# An antibody Fv against a Veg family protein

The antibody covers a largely helical surface on a Veg family protein from Bacillota. The site runs from the N-terminal tail along a helix that mixes alanines and larger hydrophobic residues with lysines, and takes in hydrophobic and basic residues from the far end of the sequence. None of these antibodies has been made or assayed, so all structures and binding outcomes are computed.

Target sequence: MRKAKLQLEAVKAALEKMRGEYVVMNINRGRNKFERAEGVLTDLYPSIFTVVSDGKVTSYSYNDILSRNIRFCAKK

Starting Fv: VH: EVKLQESGPGLVAPSQSLSITCTVSGFSLTDSFINWVRQPPGKGLEWLGMIIEEGLAVYNSALKSRLSISKDNSKSQVFLKMNSLQTDDTARYYCARYDSEGDYVYFGYWGQGTSVTVSS VL: DIELTQSPASLAVSLGQRATISCRASKSLLDDGKNYLFWYQQKPGQPPKLLIYLASTRASGVPDRFWGSGSGTDFTLNIHPVEEEDAATYYCQHNLEIQLTFGAGTKLEIK

The predicted pose of the binder on its target:
Amino acid sequence: MRKAKLQLEAVKAALEKMRGEYVVMNINRGRNKFERAEGVLTDLYPSIFTVVSDGKVTSYSYNDILSRNIRFCAKK
Amino acid sequence: EVKLQESGPGLVAPSQSLSITCTVSGFSLTDSFINWVRQPPGKGLEWLGMIIEEGLAVYNSALKSRLSISKDNSKSQVFLKMNSLQTDDTARYYCARYDSEGDYVYFGYWGQGTSVTVSS
Amino acid sequence: DIELTQSPASLAVSLGQRATISCRASKSLLDDGKNYLFWYQQKPGQPPKLLIYLASTRASGVPDRFWGSGSGTDFTLNIHPVEEEDAATYYCQHNLEIQLTFGAGTKLEIK
Repeated sequence: MRKAKLQLEAVKAALEKMRGEYVVMNINRGRNKFERAEGVLTDLYPSIFTVVSDGKVTSYSYNDILSRNIRFCAKK
Repeated sequence: EVKLQESGPGLVAPSQSLSITCTVSGFSLTDSFINWVRQPPGKGLEWLGMIIEEGLAVYNSALKSRLSISKDNSKSQVFLKMNSLQTDDTARYYCARYDSEGDYVYFGYWGQGTSVTVSS
Repeated sequence: DIELTQSPASLAVSLGQRATISCRASKSLLDDGKNYLFWYQQKPGQPPKLLIYLASTRASGVPDRFWGSGSGTDFTLNIHPVEEEDAATYYCQHNLEIQLTFGAGTKLEIK
């Protein structure tokens, strides 16, 4: 497996284990501003995943995890 | 100089949990994929899993219900936890770093391993 | 999971002779013109050391007497001439998929 494919496939595999769980993330919105996002991790698509919070669905890119623009937090 | 060093409990009773720490130096843990591999005495190698990022790991599908892998980038440490130990979990436990040659990866650097015996 | 079957489990070879070690995969390891098969050497009391990557390319510092061949599901590691320092266990490993596996190993002894 090529390195780039390994990294992407590894992120997808790790998120599959978290499917259906409540997740907390810190997201870089640019300009040195991180904002908290949380909800239930629901669906995994080829390049994005979804989180549901208060009935709203938000999608996020796997590449944003690899670039550390999305950082997962401990649930507590 | 790239270095990985495992530290573990040595002896663990059956049904208890195993915790092993891999301390790394000479490279950025943040930018690296660290893997855990074990080897029972006189037997072959078994991949246990890989840490991608704080809070994100992949596991050997046969063992995933008993494994937890985490890291602390600020401490240059990777952690392996395994629950519900049995005697056949007796092995030498290694941490290993993926290295790359161009776009291809392999296990280029290994720790010395730490021996874990599961016995009454 | 892809299973790697090594044979023989062990062999004894005289100095200067040829050792041939086989690895068979349960699925083709060929993808985009590359075979994702790797060979490691493990001497007693040491961690594994990479010998061959992508089935046939020697890692840096590995002597010419080691060479790998094969494609798809059938691979070999050859050692010729065998030297005393080659007494070790040899493992094949694939990473075609995230669920990477190792062969069971082949122990080489010097007669």

Antibody residues carry H: for the heavy chain or L: for the light chain, and target residues have no prefix. Numbering is sequential along each chain.

## Variant 1: H:Y59E and H:Y104K

In the starting design, H:Tyr59 of CDR-H2 lies against Lys17, and H:Tyr104 of CDR-H3 against Arg2. They become glutamate and lysine, respectively. The variant is predicted to bind far worse.

H:Glu59 forms a salt bridge with Lys17, but H:Lys104 finds no lasting partner. Arg2 trades its salt bridges with H:Asp103 and L:Asp32 for one with L:Asp31, and the backbone hydrogen bond between H:Asp103 and Lys3 disappears. A positive charge beside the basic tail may disturb this network, though the mutations are not tested separately.

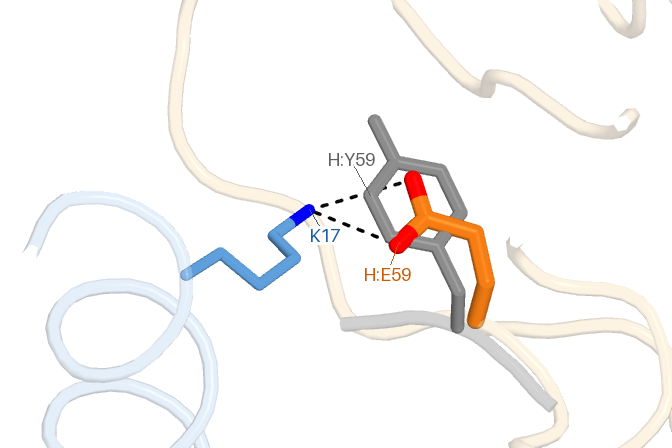
H:Y59E beside Lys17, with the old side chain in gray, the new one in orange and the target in blue. Throughout, dashed lines are the polar contacts of just the one model drawn; the discussion ignores those that don't recur across predictions.

## Variant 2: H:I52Y and L:Y36R

Tyrosine replaces H:Ile52, which rests on Ala10 and Val11, and arginine replaces L:Tyr36, which touches Met1. A much weaker binder than the start is expected.

The complex cannot be modelled reliably, so the new contacts are unknown. Tyrosine may be too bulky against the helix, and arginine may be a poor partner for nonpolar methionine.

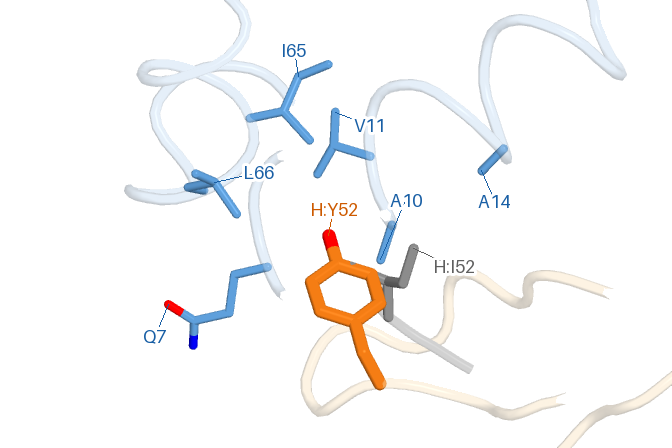
H:I52Y with Ala10, Val11 and surrounding target residues.

## Variant 3: H:S100G and H:Y104L

In CDR-H3, H:Ser100, which grazes Lys3, becomes glycine, while H:Tyr104, against Arg2, becomes leucine. This pair is predicted to bind far worse than the start.

H:Gly100 still only grazes Lys3, and H:Leu104 holds no stable contact. Arg2 again leaves H:Asp103 and L:Asp32 for L:Asp31, and L:Tyr36 shifts from Met1 to Arg2. Since this happens without added charge, loss of the tyrosine is a plausible cause shared with variant 1. Glycine may also loosen the loop.

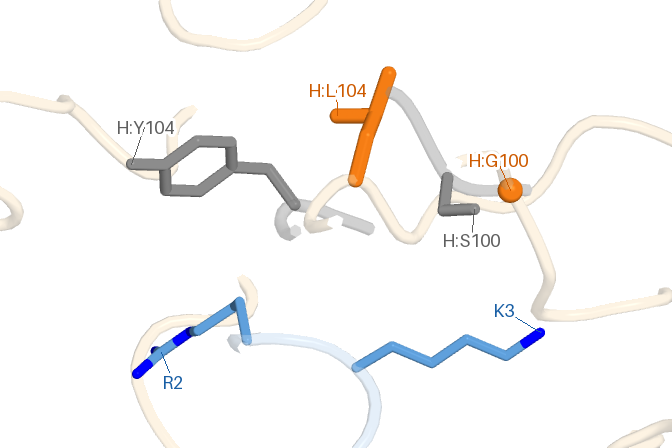
H:Y104L and H:S100G with Arg2 and Lys3.

## Variant 4: H:Y59D

H:Tyr59, lying against Lys17, changes alone to aspartate. Predicted binding is about the same, and the start remains the running best.

H:Asp59 keeps the contact and adds a salt bridge to Lys17. Ion pairs near solvent often do little more than repay the cost of displacing water, which may be the case here.

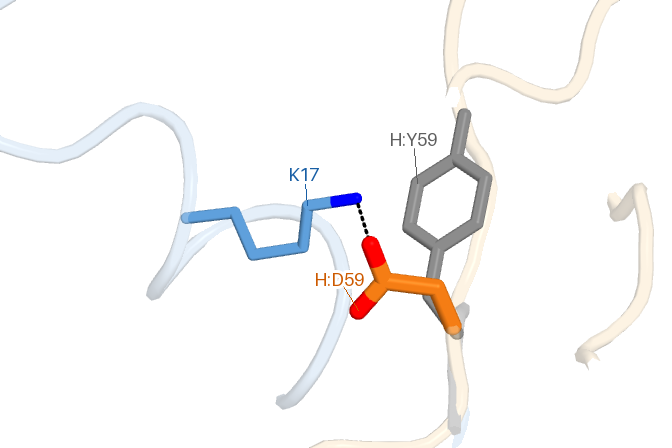
H:Y59D next to Lys17.

## Variant 5: L:E97T

Threonine replaces L:Glu97, a CDR-L3 residue that only brushes Met1. The variant is expected to bind about as well as the start and is not kept.

L:Thr97 is just as peripheral, while its neighbor L:Ile98 loses contact with Met1. Neither side chain at L:97 appears to contribute much in this design.

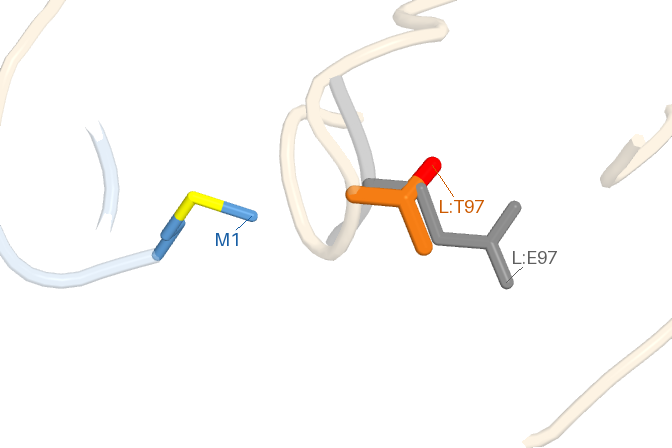
L:E97T near Met1.

## Variant 6: H:V105L and L:I98V

H:Val105, touching Lys3 and Leu6, grows to leucine. L:Ile98, spanning Met1, Leu6, Glu9 and Ala10, shrinks to valine. The prediction shows little change in binding, so the start stands.

H:Leu105 keeps the same partners, whereas L:Val98 reaches only Glu9 and Ala10. Some heavy-chain contacts also lapse, including that of H:Tyr98 with Leu6. The interface seems to tolerate this pair of modest aliphatic changes.

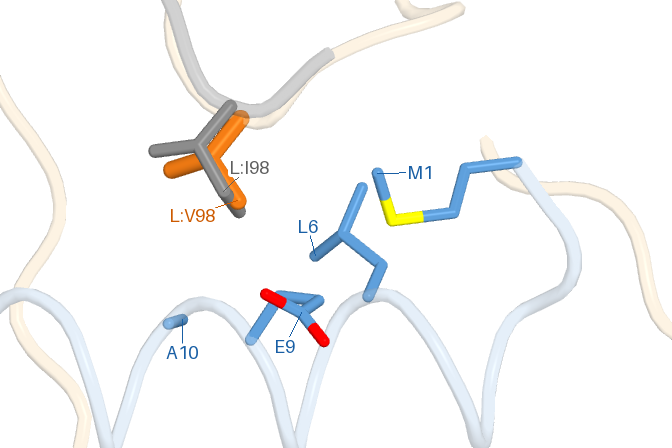
L:I98V with Met1, Leu6, Glu9 and Ala10.

## Variant 7: H:V105F

Phenylalanine takes the place of H:Val105 against Lys3 and Leu6. The result is expected to be neither a stronger nor a weaker binder than the start, and is set aside.

The ring additionally reaches Gln7, and H:Ser100 gains a hydrogen bond to Lys3. However, Met1 loses a hydrogen bond from L:Asn95 and its contact with L:Ile98. Gains on the helix may be offset by losses at the tail.

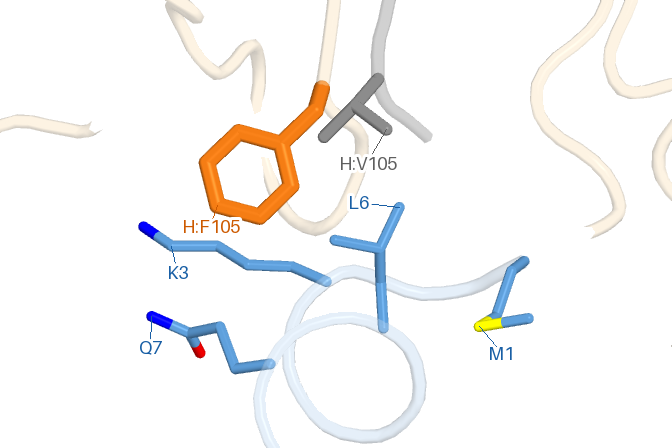
H:V105F among Met1, Lys3, Leu6 and Gln7.

## Variant 8: H:A57Y

H:Ala57 of CDR-H2, in marginal contact with Ala14, becomes tyrosine. This variant is predicted to bind worse than the start.

H:Tyr57 lies against Lys17 and makes a backbone hydrogen bond to it. Other contacts appear too, but H:Ile52 loses Val11, H:Leu56 loses Ala14, and H:Thr30 loses Arg68. The large ring probably shifts the loop out of its close fit with the helix.

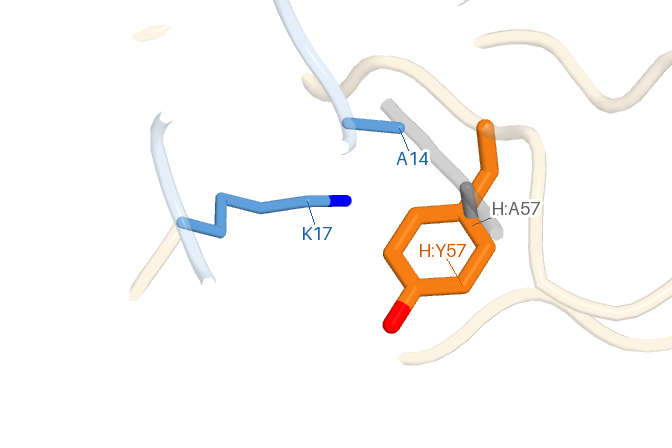
H:A57Y beside Ala14 and Lys17.

## Variant 9: H:G55I

Isoleucine replaces H:Gly55, a CDR-H2 residue that scarcely reaches Met18. A stronger binder is expected, and this variant becomes the running best.

H:Ile55 settles against Phe72 and Cys73. Covering this nonpolar patch, where glycine has no side chain to offer, likely outweighs the loss of the H:Val105 contact with Leu6 and of a hydrogen bond from L:Asn95 to Met1.

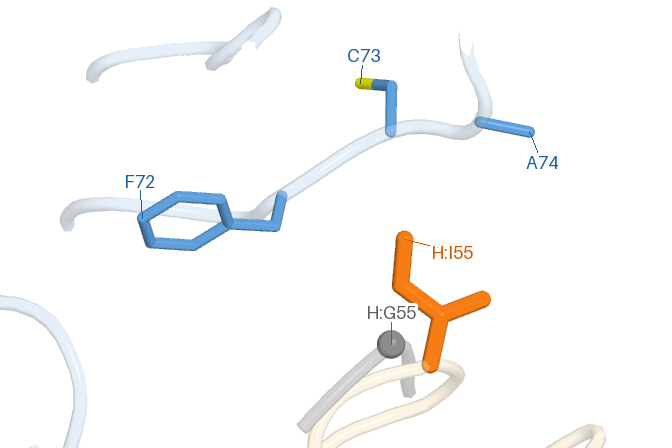
H:G55I with Phe72, Cys73 and Ala74.

## Variant 10: H:F33Y and H:Y104P

With H:G55I in place, H:Phe33 of CDR-H1, resting on Gln7, becomes tyrosine. H:Tyr104, now only skimming Arg2, becomes proline. The variant is predicted to bind far worse than the running best.

H:Tyr33 still meets Gln7, but H:Pro104 has no persistent contact. The backbone hydrogen bond from H:Asp103 to Lys3 is lost, and L:Tyr36 moves from Met1 to Arg2. Proline may distort CDR-H3. Every replacement of H:Tyr104 so far accompanies rearranged contacts at the tail, suggesting a structural role, although each comes with a second mutation.

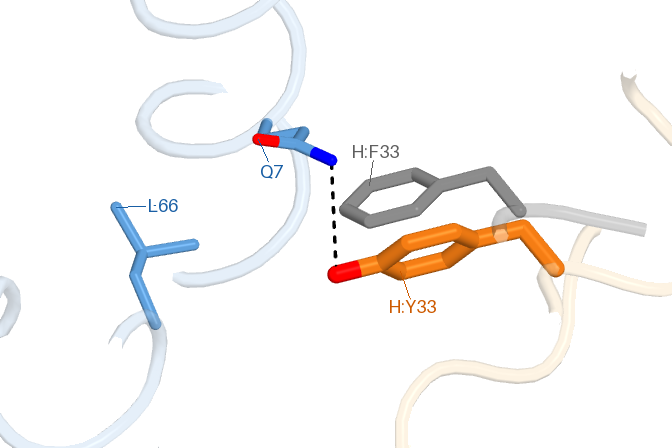
H:F33Y with Gln7 and Leu66.

## Variant 11: H:G102L and L:I98L

Leucine replaces both H:Gly102, at the fringe of Lys3, and L:Ile98, which sits on Leu6, Glu9 and Ala10. Compared with the running best, this is expected to be a far weaker binder.

No dependable binding geometry emerges, so contacts cannot explain the result. CDR-H3 may need the backbone freedom of glycine, or the different branching of leucine may fit poorly at L:98.

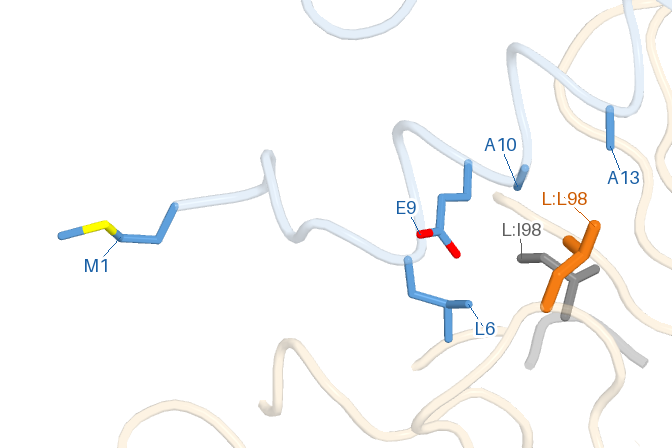
L:I98L with Leu6, Glu9, Ala10 and nearby target residues.

## Variant 12: L:D31R and L:I98W

L:Asp31, which has no regular target partner, becomes arginine, and L:Ile98, on Leu6, Glu9 and Ala10, becomes tryptophan. The combination is predicted to bind much worse than the running best.

L:Arg31 places a positive charge near Lys5, and L:Trp98 gives up Leu6 while reaching Ala13. Charge repulsion and excess bulk could each contribute.

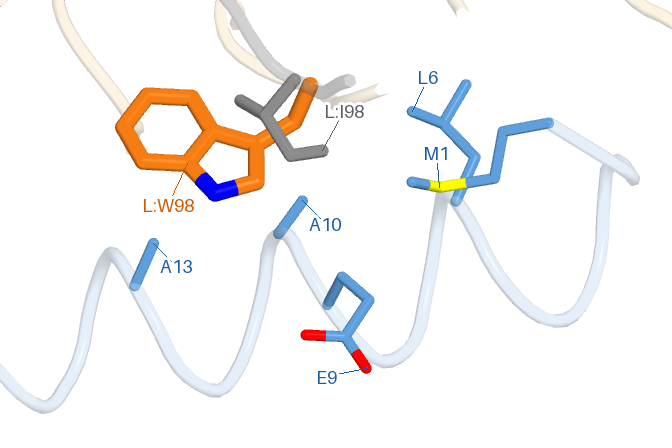
L:I98W with Met1, Leu6, Glu9, Ala10 and Ala13.

## Variant 13: L:E97T

L:Glu97, still just brushing Met1, changes to threonine in the design carrying H:G55I. Predicted binding is essentially unchanged, and the mutation is not adopted.

L:Thr97 makes no sustained contact, consistent with a position at the rim of the interface.

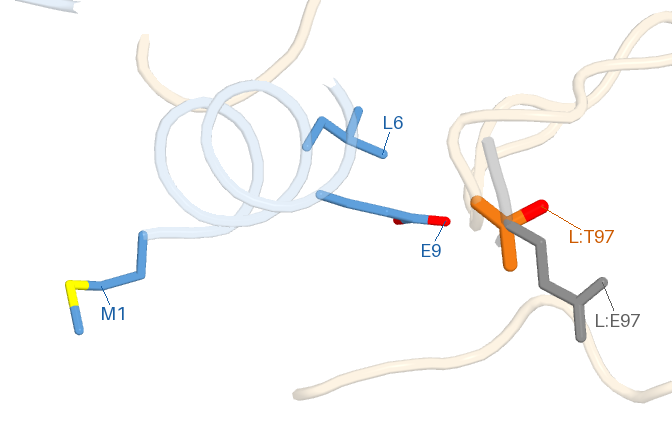
L:E97T with Met1, Leu6 and Glu9.

## Variant 14: H:I52V and H:S100W

H:Ile52, on Ala10 and Val11, is trimmed to valine, and H:Ser100, now against Lys3, is enlarged to tryptophan. The variant is expected to bind about as well as the running best, which stays in place.

Both new residues keep their predecessors' partners. H:Val105 regains Leu6, and L:Asn95 recovers its lost hydrogen bond to Met1. Valine probably preserves the branched, nonpolar fit, while tryptophan reaches no further target residue despite its size.

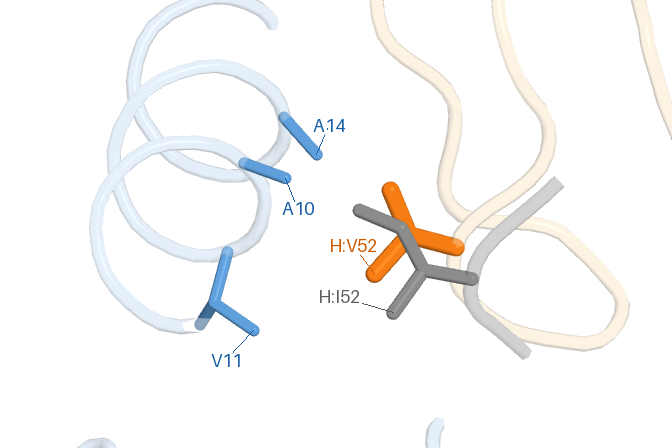
H:I52V facing Ala10, Val11 and Ala14.

## Variant 15: H:F33W and H:E53D

Tryptophan replaces H:Phe33 on Gln7. Aspartate replaces H:Glu53, which lies along Arg68 and forms a salt bridge with it. The variant is predicted to bind better, and both mutations join H:G55I in the running best.

H:Trp33 touches Leu6, Gln7, Ala10 and Leu66, bridging the N-terminal helix and the later helical segment. The shorter H:Asp53 no longer lies along Arg68 but retains the salt bridge. Broader coverage by the indole ring is a plausible source of the gain, but neither mutation is tested alone.

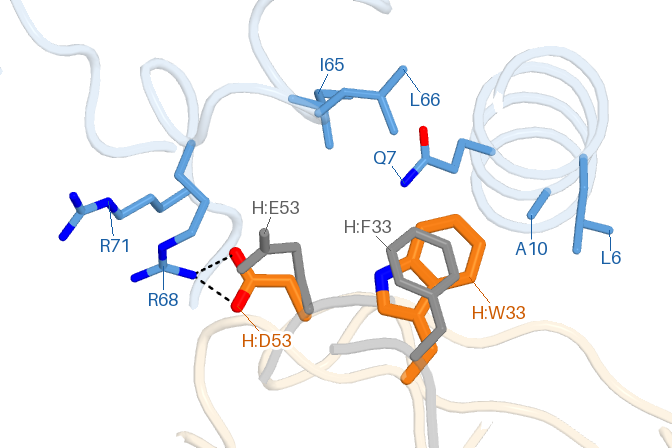
H:F33W and H:E53D with target residues including Leu6, Gln7, Ala10, Leu66 and Arg68.

## Variant 16: L:E97T

In the new running best, L:Glu97 again lies at the edge of Met1 and is replaced by threonine. Here a weaker binder is expected, so glutamate stays.

L:Thr97 skims Leu6 and Glu9. H:Asp103 gains contacts with Met1 and the Arg2 backbone, but Arg2 exchanges its salt bridges with H:Asp103 and L:Asp32 for one with L:Asp31. A backbone hydrogen bond from H:Leu67 to Lys17 also goes. These shifts may underlie the loss, but the contacts do not explain why the same mutation is neutral in earlier designs.

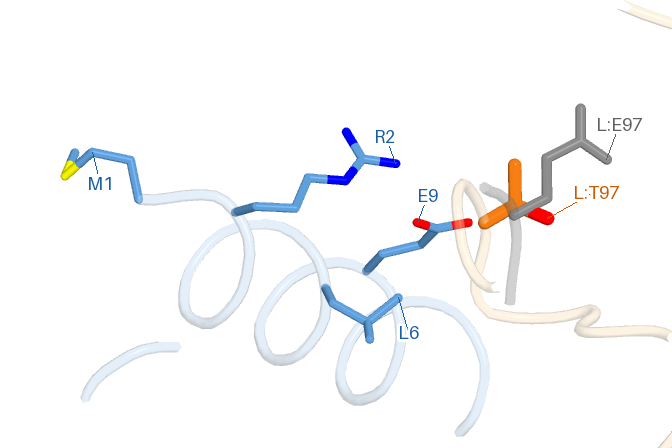
L:E97T with Met1, Arg2, Leu6 and Glu9.

## The final design

The best design is variant 15, carrying H:F33W, H:E53D and H:G55I. It is predicted to bind far better than the start, and its interface is modelled with confidence.

Final Fv: VH: EVKLQESGPGLVAPSQSLSITCTVSGFSLTDSWINWVRQPPGKGLEWLGMIIDEILAVYNSALKSRLSISKDNSKSQVFLKMNSLQTDDTARYYCARYDSEGDYVYFGYWGQGTSVTVSS VL: DIELTQSPASLAVSLGQRATISCRASKSLLDDGKNYLFWYQQKPGQPPKLLIYLASTRASGVPDRFWGSGSGTDFTLNIHPVEEEDAATYYCQHNLEIQLTFGAGTKLEIK

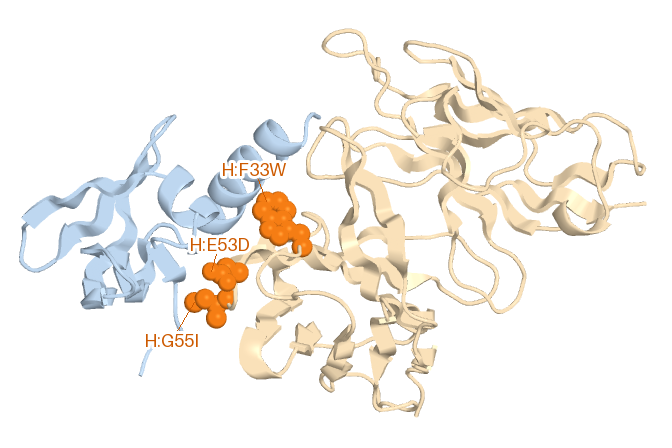
The whole final complex, with the target in pale blue, the antibody in pale orange and side chains that differ from the start as orange spheres.

## What this target wants from a binder

The predictions favor nonpolar coverage of the helix and the surface beside it. The clearest case is isoleucine at H:55, against Phe72 and Cys73. Tryptophan at H:33, reaching from Leu6 to Leu66, is favored together with aspartate at H:53, paired with Arg68. Compact branched residues, isoleucine or valine, suit H:52 and L:98 around Ala10, while H:Leu56 and H:Val58 cover Ala14 and Ala13.

At the basic tail, the favored designs keep H:Asp103 and L:Asp32 paired with Arg2, L:Tyr36 against Met1, and backbone hydrogen bonds to Met1 and Lys3. They also retain H:Gly102, H:Tyr104 and L:Glu97. Larger hydrophobic residues at H:100 and H:105, or aspartate at H:59, are tolerated without evident benefit.

The predictions argue against a bulky ring at H:57. On the less direct evidence of paired mutations, they also discourage large aromatics at H:52 and L:98, replacement of H:Tyr104, and new positive charges near the target's N-terminus. An added contact is worth judging alongside whatever it displaces.